Target, a WGR domain-containing protein from Anaerostipes hadrus (possibly a single domain of it): MLIMLKEEDRVINTQCISEIFIRYDNKKCEYDLICTLNQAVSGCNQKVLGRFESQEDAAAILENIVNQYGRGQRIYKMGKK

Starting binder, a nanobody: QVQLVESGGGLVQAGGSLRLSCAASGSTDIVLRYGWYRQAPGKERELVAAIFVDNGYTYYADSVKGRFTISRDNAKNTVYLQMNSLKPEDTAVYYCAALDEYTFKNYWGQGTQVTVSS

Computed backbone of the complex, before any changes:
């Protein structure tokens, strides 16, 4: 499945993701939905998929990603229809 | 700009039911997901239920699974929360929220009070 990050003109292939998780950013006071890439890009192997006001907002997005993957969807848009 | 107006709150006895409504207006085409949050006195606001606009996927907090149902009108401007088997711990102000698909920030309604007496 391809995850589209329209704000960054970027697409991530889920076959290149080892995990997706939620982490609190103390500096921004936000919950980050993060993927770990199998291969580093510009020396970084983590990419923020989205930044959310609450852990529950991020968790609901993560559950929707998993559901669309399980339904055989080929494209998931992180913020744009 | 998205405007949200909640209605349907009130006083109900434990084991009773309520249906909350949220009328959305304005730039609703930017909404990724509608949600119902609640906040009890002295507690943090929590996400209770959500519905995703594109695919209709529903999310529920564990504390309400099997008792609450979120739904959306086919006209796409009204979101409902059917609350069954209400408990005193469900007492809170319930807020409708619309998640912006670009910023991932919520637009909030004014809230509606739900009080469950034992």
């Amino acid at each position: 499945m391809l995850i589209m990050l329209k704000e960054e003109d970027r697409v991530i292939n889920t076959q290149c993701i080892s995990e997706i998780f939620i982490r609190y950013d103390n500096k921004k006071c936000e919950y980050d939905l993060i993927c770990t890439l199998n291969q580093a890009v510009s020396g970084c192997n983590q990419k923020v998929l989205g930044r959310f006001e609450s852990q529950e907002d991020a968790a609901a997005i993560l559950e929707n990603i998993v559901n669309q993957y399980g339904r055989g969807q080929r494209i998931y848009k992180m913020g744009k229809k | 700009q998205v405007q949200l107006v909640e209605s349907g709150g009130g006083l109900v006895q434990a084991g009773g039911s309520l249906r909350l409504s949220c009328a959305a207006s304005g730039s609703t085409d930017i909404v990724l997901r509608y949600g119902w949050y609640r906040q009890a006195p002295g507690k943090e606001r929590e996400l209770v239920a959500a519905i995703f606009v594109d695919n209709g996927y529903t999310y529920y907090a564990d504390s309400v699974k099997g008792r609450f149902t979120i739904s959306r009108d086919n006209a796409k401007n009204t979101v409902y929360l059917q609350m069954n088997s209400l408990k005193p711990e469900d007492t809170a102000v319930y807020y409708c929220a619309a998640l912006d698909e670009y910023t991932f920030k919520n637009y909030w309604g004014q809230g509606t009070q739900v009080t469950v007496s034992s």

The site centers on a target helix running from Glu56 to Gln68. Beside it lie a strand carrying Gly50, Arg51 and Phe52, and loops carrying Lys6, Glu53, Ser54 and Met78 through Lys81. The nanobody's CDR2 loop lies along the helix, while CDR3 reaches toward the strand and loops. Residues are numbered sequentially along each chain, not by an antibody scheme.

All structures and binding effects here, however plausible, are computed rather than measured. Each design makes substitutions in the incumbent, the best binder so far.

## Design 1: Phe52Tyr and Tyr102Gln

Binder Phe52, in CDR2, packs against target Ala60, Ile61 and Asn64, while Tyr102, in CDR3, rests on target Lys80. With both replaced, the nanobody is far less likely to bind, by the model. No reliable pose emerges. A hydroxyl may suit the largely nonpolar patch poorly, but losing the ring at 102 could also be responsible.

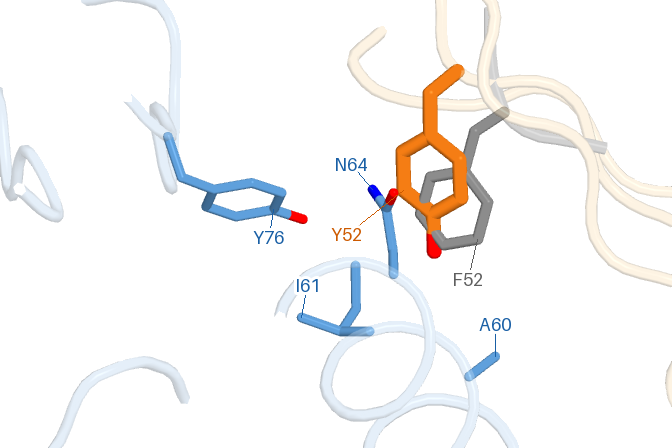
Phe52Tyr near target Ala60, Ile61 and Asn64, with the old side chain gray, the new one orange and target residues blue. These views use one predicted model apiece and draw its polar contacts as dashes; a bond that most other predictions lack is treated as absent in the text.

## Design 2: Tyr57Phe

Binder Tyr57, in CDR2, lies against target Glu63, Asn64 and Asn67 and hydrogen-bonds to Glu63. Removing its hydroxyl increases predicted affinity, and this design becomes the incumbent. Phenylalanine keeps the packing, while binder Asp29 and Leu32 gain contact with target Lys80, and binder Tyr37 bonds to target Ser54. The lost hydrogen bond probably offers little, since water can satisfy an exposed glutamate.

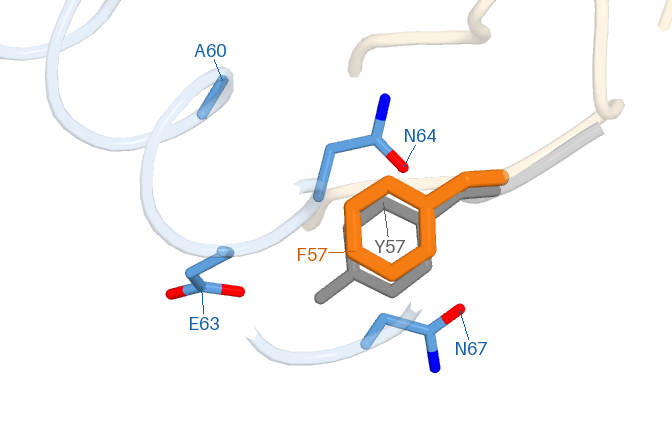
Tyr57Phe beside target Glu63, Asn64 and Asn67.

## Design 3: Val31Tyr and Phe57Leu

Binder Val31, in CDR1, bonds through its backbone to target Lys80, and Phe57 covers the helix. The pair is predicted to be very harmful. The model finds no convincing placement. Leucine may be a poor stand-in for a flat ring, or tyrosine may crowd CDR1.

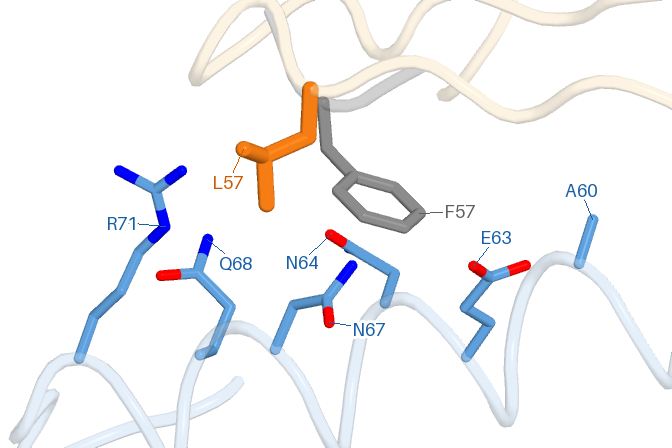
Phe57Leu near target Glu63, Asn64 and Asn67.

## Design 4: Val53Pro and Phe57Gly

Binder Val53, in CDR2, only grazes target Lys80, whereas Phe57 sits firmly on the helix. These substitutions are expected to hurt. Proline still grazes Lys80, but glycine merely brushes target Asn64 and Gln68, and the binder's Leu32, Tyr37 and Glu101 lose contacts. The missing ring is a likely cause, though proline may also strain the loop.

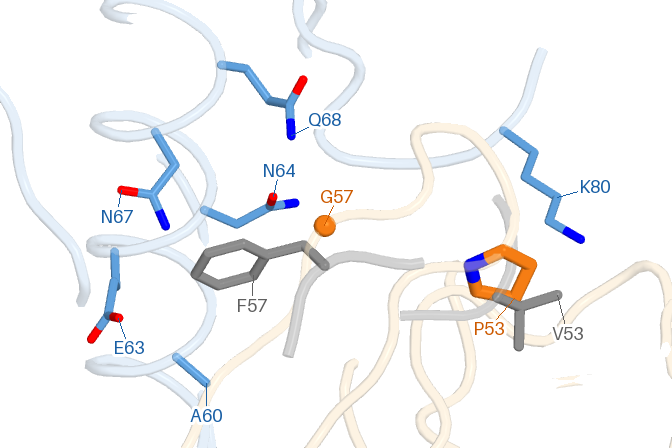
Phe57Gly and Val53Pro with target Glu63, Asn64, Asn67 and Lys80.

## Design 5: Phe52Leu and Phe57Arg

These binder rings cover neighboring parts of the target helix and meet at its Asn64. Predicted affinity decreases sharply when both go. With no dependable pose, we can only infer that neither a branched chain nor a flexible, charged one readily replaces aromatic packing, and either could account for the loss.

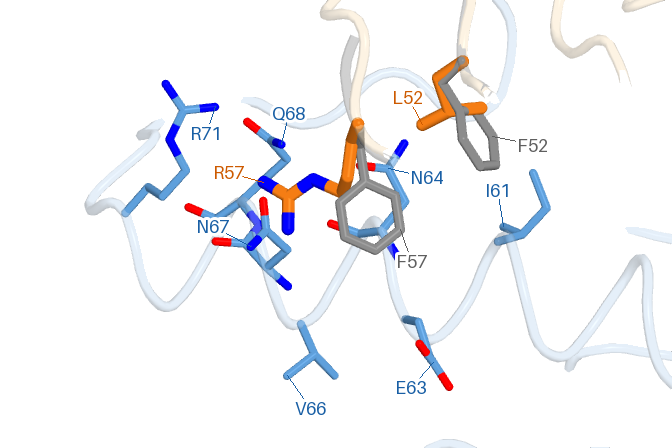
Phe52Leu and Phe57Arg, laid onto the earlier design's pose, near target Ile61, Glu63, Asn64 and Asn67.

## Design 6: Arg33Thr and Glu101Gly

Binder Arg33, in CDR1, forms a salt bridge with target Asp57. Glu101, in CDR3, leans on target Lys80 and bonds to the backbone of Lys80 and Lys81. The combination is predicted to stabilize the complex, and both substitutions enter the incumbent.

Thr33 has no lasting target contact, while Gly101 bonds backbone to backbone with Lys80. That lysine trades its contacts with binder Asp29 and Leu32 for a salt bridge to binder Asp54 and packing against Tyr102, whose backbone now bonds to target Lys6. Removing the glutamate may make room for this arrangement.

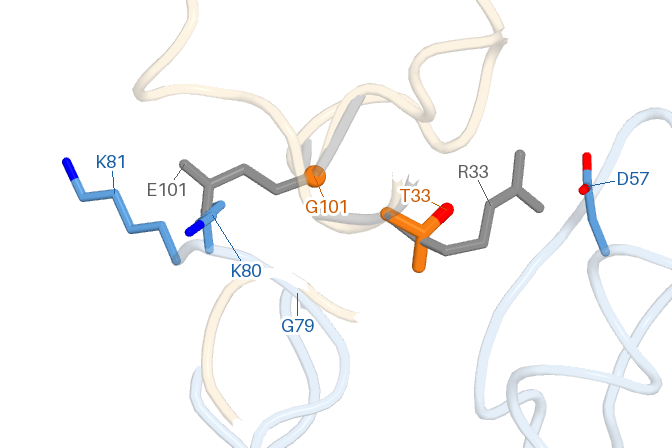
Glu101Gly and Arg33Thr with target Asp57, Lys80 and Lys81.

## Design 7: Gly101Glu

Binder Gly101 meets the backbone of target Lys80, and here glutamate returns while Thr33 stays. The reversal is predicted to be harmful. Glutamate touches Lys80 again, but the binder loses its Asp54 salt bridge and the contacts of Tyr102 and Phe104 with target Lys6. This isolates a benefit of glycine, probably through close backbone approach. A nearby lysine does not guarantee that an acid will help.

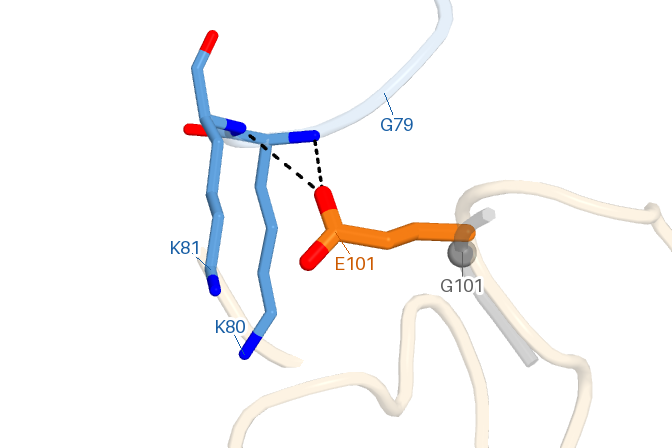
Gly101Glu beside target Gly79, Lys80 and Lys81.

## Design 8: Lys105His and Asn106His

In CDR3, binder Lys105 rests against target Glu53, and Asn106 bonds to target Glu53 and Asp57. The histidines are predicted to be harmless but no improvement, so the incumbent stays. Both bond to Glu53, and His106 also to Asp57, while binder Tyr37 loses target Ser54 and Phe104 loses target Arg51. This acidic patch seems to accept different hydrogen-bond donors.

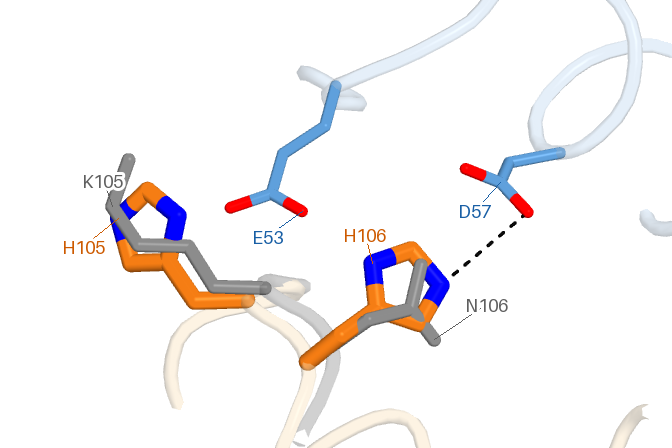
Asn106His and Lys105His facing target Glu53 and Asp57.

## Design 9: Ile30Tyr and Leu99His

Binder Ile30, in CDR1, lightly touches target Lys80, and Leu99, in CDR3, just reaches target Phe52 and Asp57. The model makes this design much less likely to bind. It yields no trustworthy pose, and such faint original contacts do not explain why. These residues may support the shapes of their loops.

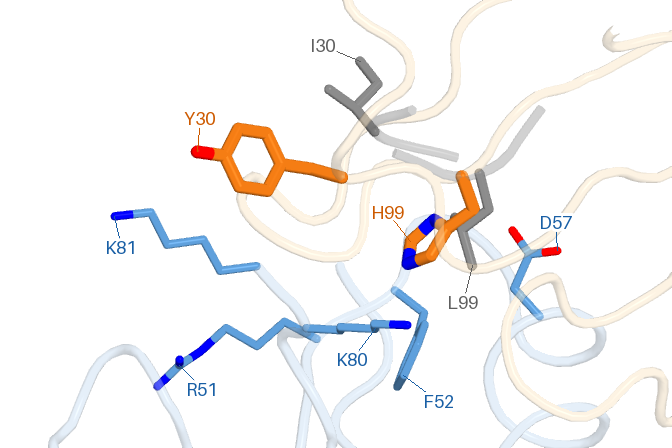
Leu99His and Ile30Tyr near target Phe52, Asp57 and Lys80.

## Design 10: Phe57Asn and Tyr59Met

Binder Phe57 packs along the helix, next to Tyr59 on target Ala60 and Glu63. Replacing both is predicted to destabilize the complex severely. Asn57 bonds to target Asn64 and Arg71, and Met59 lies against target Ala60, Glu63 and Asn64, while the binder again loses its hold on target Ser54 and Arg51. New hydrogen bonds and flexible packing apparently cannot make up for the rings.

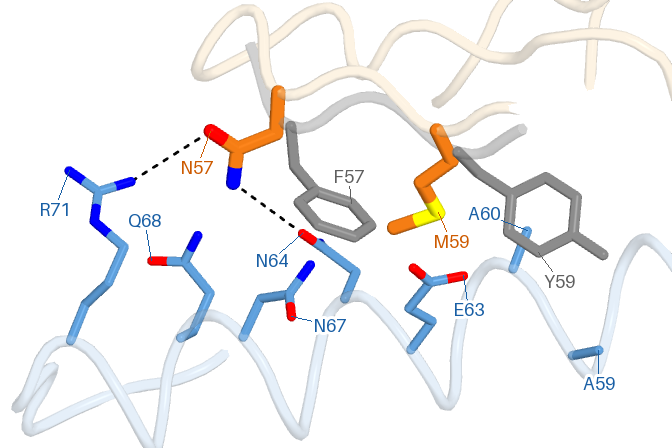
Phe57Asn and Tyr59Met along target Ala60, Glu63, Asn64 and Arg71.

## Design 11: Leu32Phe and Phe52Asn

Binder Leu32, in CDR1, skims target Ile61 and Met78 through Lys80, while binder Phe52 covers target Ala60, Ile61 and Asn64. The change is expected to hurt badly. No credible pose results. Asparagine would leave a nonpolar patch poorly covered, although the added bulk at 32 could also interfere.

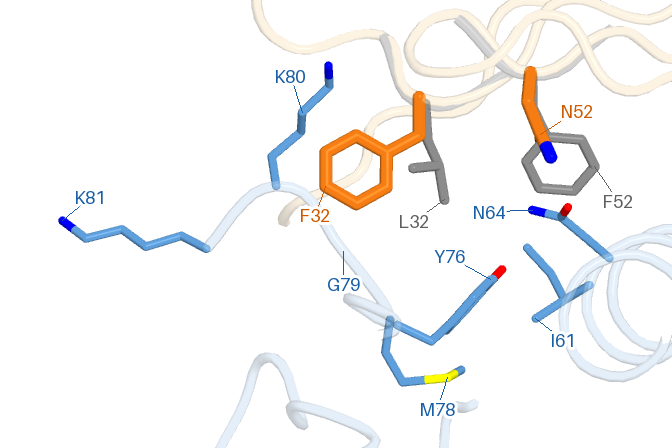
Leu32Phe and Phe52Asn, laid onto the earlier design's pose, near target Ile61, Asn64, Met78 and Lys80.

## Design 12: Ile30Val and Phe104Leu

Binder Ile30 grazes target Lys80, and Phe104, in CDR3, spreads across target Lys6, Gly50, Arg51, Phe52, Met78 and Gly79. With the smaller side chains, predicted affinity decreases. Val30 still grazes Lys80, but Leu104 retains only Lys6 and Phe52. Binder Asp29 regains its bond to Lys80 as Asp54 loses the salt bridge. Poorer coverage at 104 is the likelier cause.

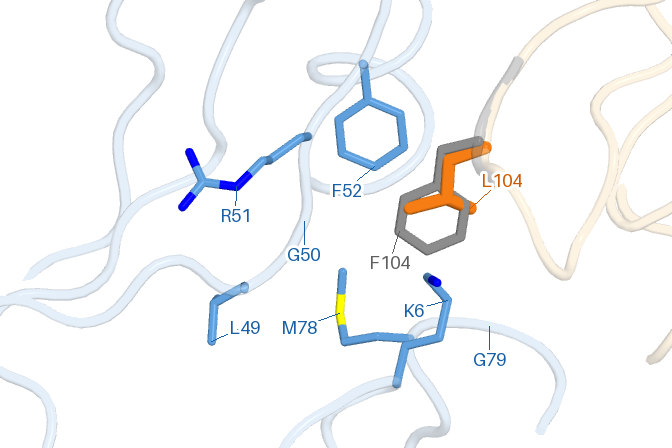
Phe104Leu among target Lys6, Gly50, Phe52 and Met78.

## Design 13: Phe57Tyr and Gly101Glu

Binder Phe57, on the helix, and Gly101, against target Lys80, both revert to their starting residues. By the model, the result is less likely to bind. Tyr57 recovers its bond to target Glu63 and Glu101 packs against Lys80, but the binder's Asp54 salt bridge and Tyr102 contacts disappear. This agrees with the separate comparisons at both positions.

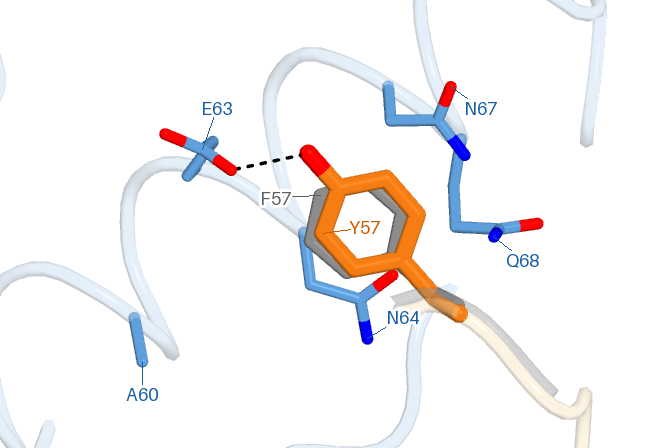
Phe57Tyr beside target Glu63, Asn64 and Asn67.

## Design 14: Phe52Thr and Phe57Tyr

Binder Phe52 covers target Ala60, Ile61 and Asn64, with Phe57 farther along the helix. A large decrease in predicted affinity follows. Tyr57 packs as before and bonds to target Glu63, but Thr52 scarcely reaches Asn64. Since tyrosine at 57 carries a more moderate cost in other comparisons, the uncovered patch under 52 probably explains much of the loss.

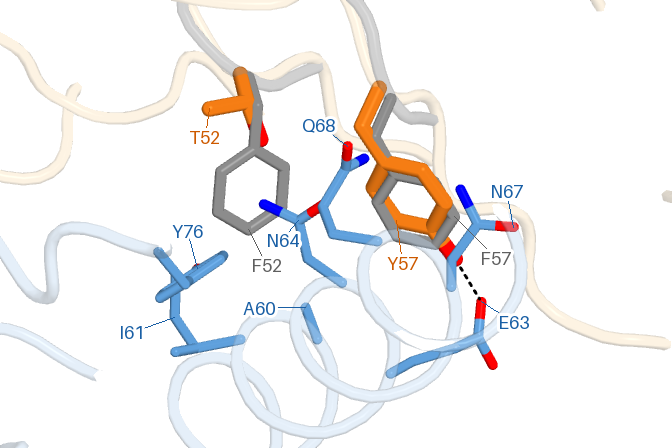
Phe57Tyr and Phe52Thr with target Ala60, Ile61, Glu63 and Asn64.

## Design 15: Asn55Ser and Phe104Trp

Binder Asn55, in CDR2, hydrogen-bonds to target Asn64, and Phe104 sits between the target's strand and loops. Together the substitutions are predicted to destabilize the complex. Ser55 only brushes target Asn64 and Gln68, while Trp104 touches the same residues as phenylalanine. Serine may be too short to keep the bond, though a poorer tryptophan fit remains possible.

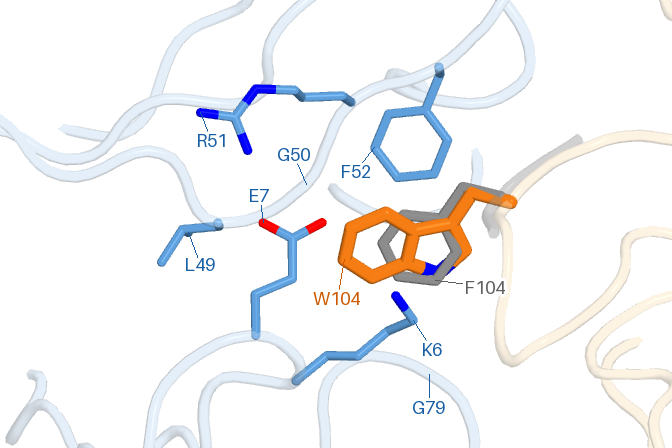
Phe104Trp among target Lys6, Gly50, Arg51 and Phe52.

## Design 16: Thr28Ile and Thr103Ser

Binder Thr28, in CDR1, has no persistent target contact, and Thr103, in CDR3, just touches target Arg51. This pair is predicted to be helpful and is carried into the incumbent. Ile28 remains off the interface, Ser103 grazes target Lys6 and Arg51, and binder Tyr102 stops packing against target Lys80. The contacts do not explain the gain, and neither substitution can be credited alone.

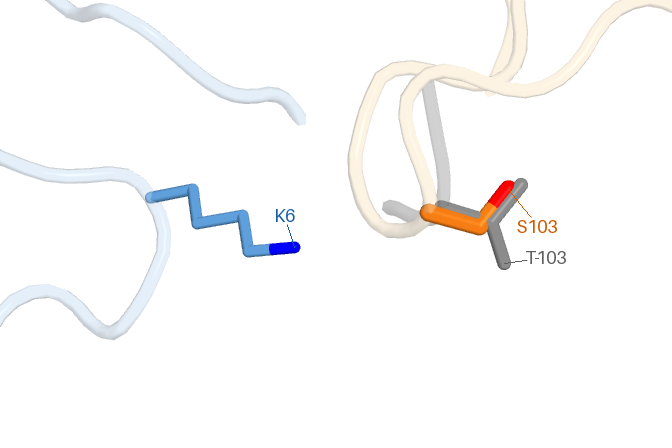
Thr103Ser near target Lys6.

## Design 17: Gly101Leu and Phe104Val

Binder Gly101 bonds to the backbone of target Lys80, and Phe104 spans the surface around target Phe52 and Met78. These substitutions are predicted to be strongly harmful. The model cannot settle on a pose. Leucine may obstruct the backbone approach and valine may cover too little, in keeping with earlier designs.

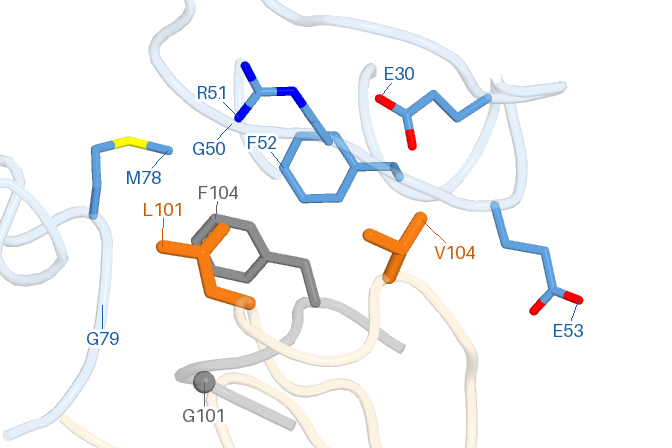
Phe104Val and Gly101Leu near target Gly50, Phe52, Met78 and Gly79.

## What the target favors

Design 16 is the best overall, carrying Thr28Ile, Arg33Thr, Tyr57Phe, Glu101Gly and Thr103Ser. By the model, it is far more likely to bind than the starting nanobody, and its interface is predicted with confidence.

Final binder: QVQLVESGGGLVQAGGSLRLSCAASGSIDIVLTYGWYRQAPGKERELVAAIFVDNGFTYYADSVKGRFTISRDNAKNTVYLQMNSLKPEDTAVYYCAALDGYSFKNYWGQGTQVTVSS

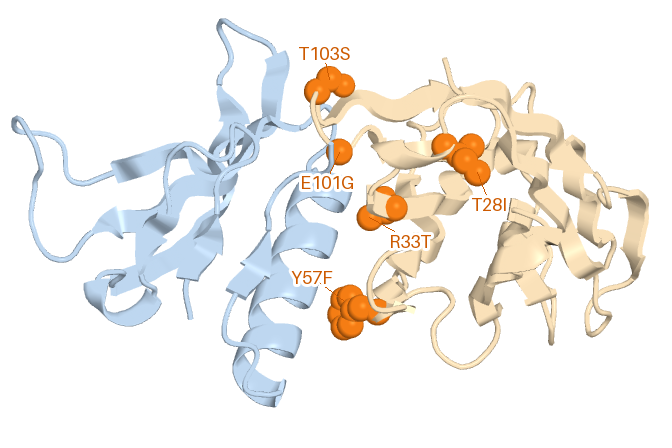
The final complex, with the target pale blue, the binder pale orange and side chains that differ from the start as orange spheres.

The predictions favor aromatic rings along the target helix: binder Phe52 over Ala60 and Ile61, Phe57 over Glu63, Asn64 and Asn67, and Tyr59 alongside, with Asn55 bonding to target Asn64. Binder Phe104 covers the other main patch, around target Phe52 and Met78. Apart from the comparison of phenylalanine with tyrosine at 57, the evidence for these residues comes from paired substitutions.

At target Lys80, the predictions favor glycine at binder position 101, with a backbone bond and a salt bridge from binder Asp54. Target Glu53 and Asp57 suit hydrogen-bond donors, supplied by binder Tyr37 and position 106, and the salt bridge from binder Arg33 appears dispensable.

The predictions argue against small, aliphatic or polar replacements for the rings, against a hydroxyl at 57, and against a bulky side chain at 101. An extra hydrogen bond is not expected to pay if it costs packing or displaces neighboring contacts.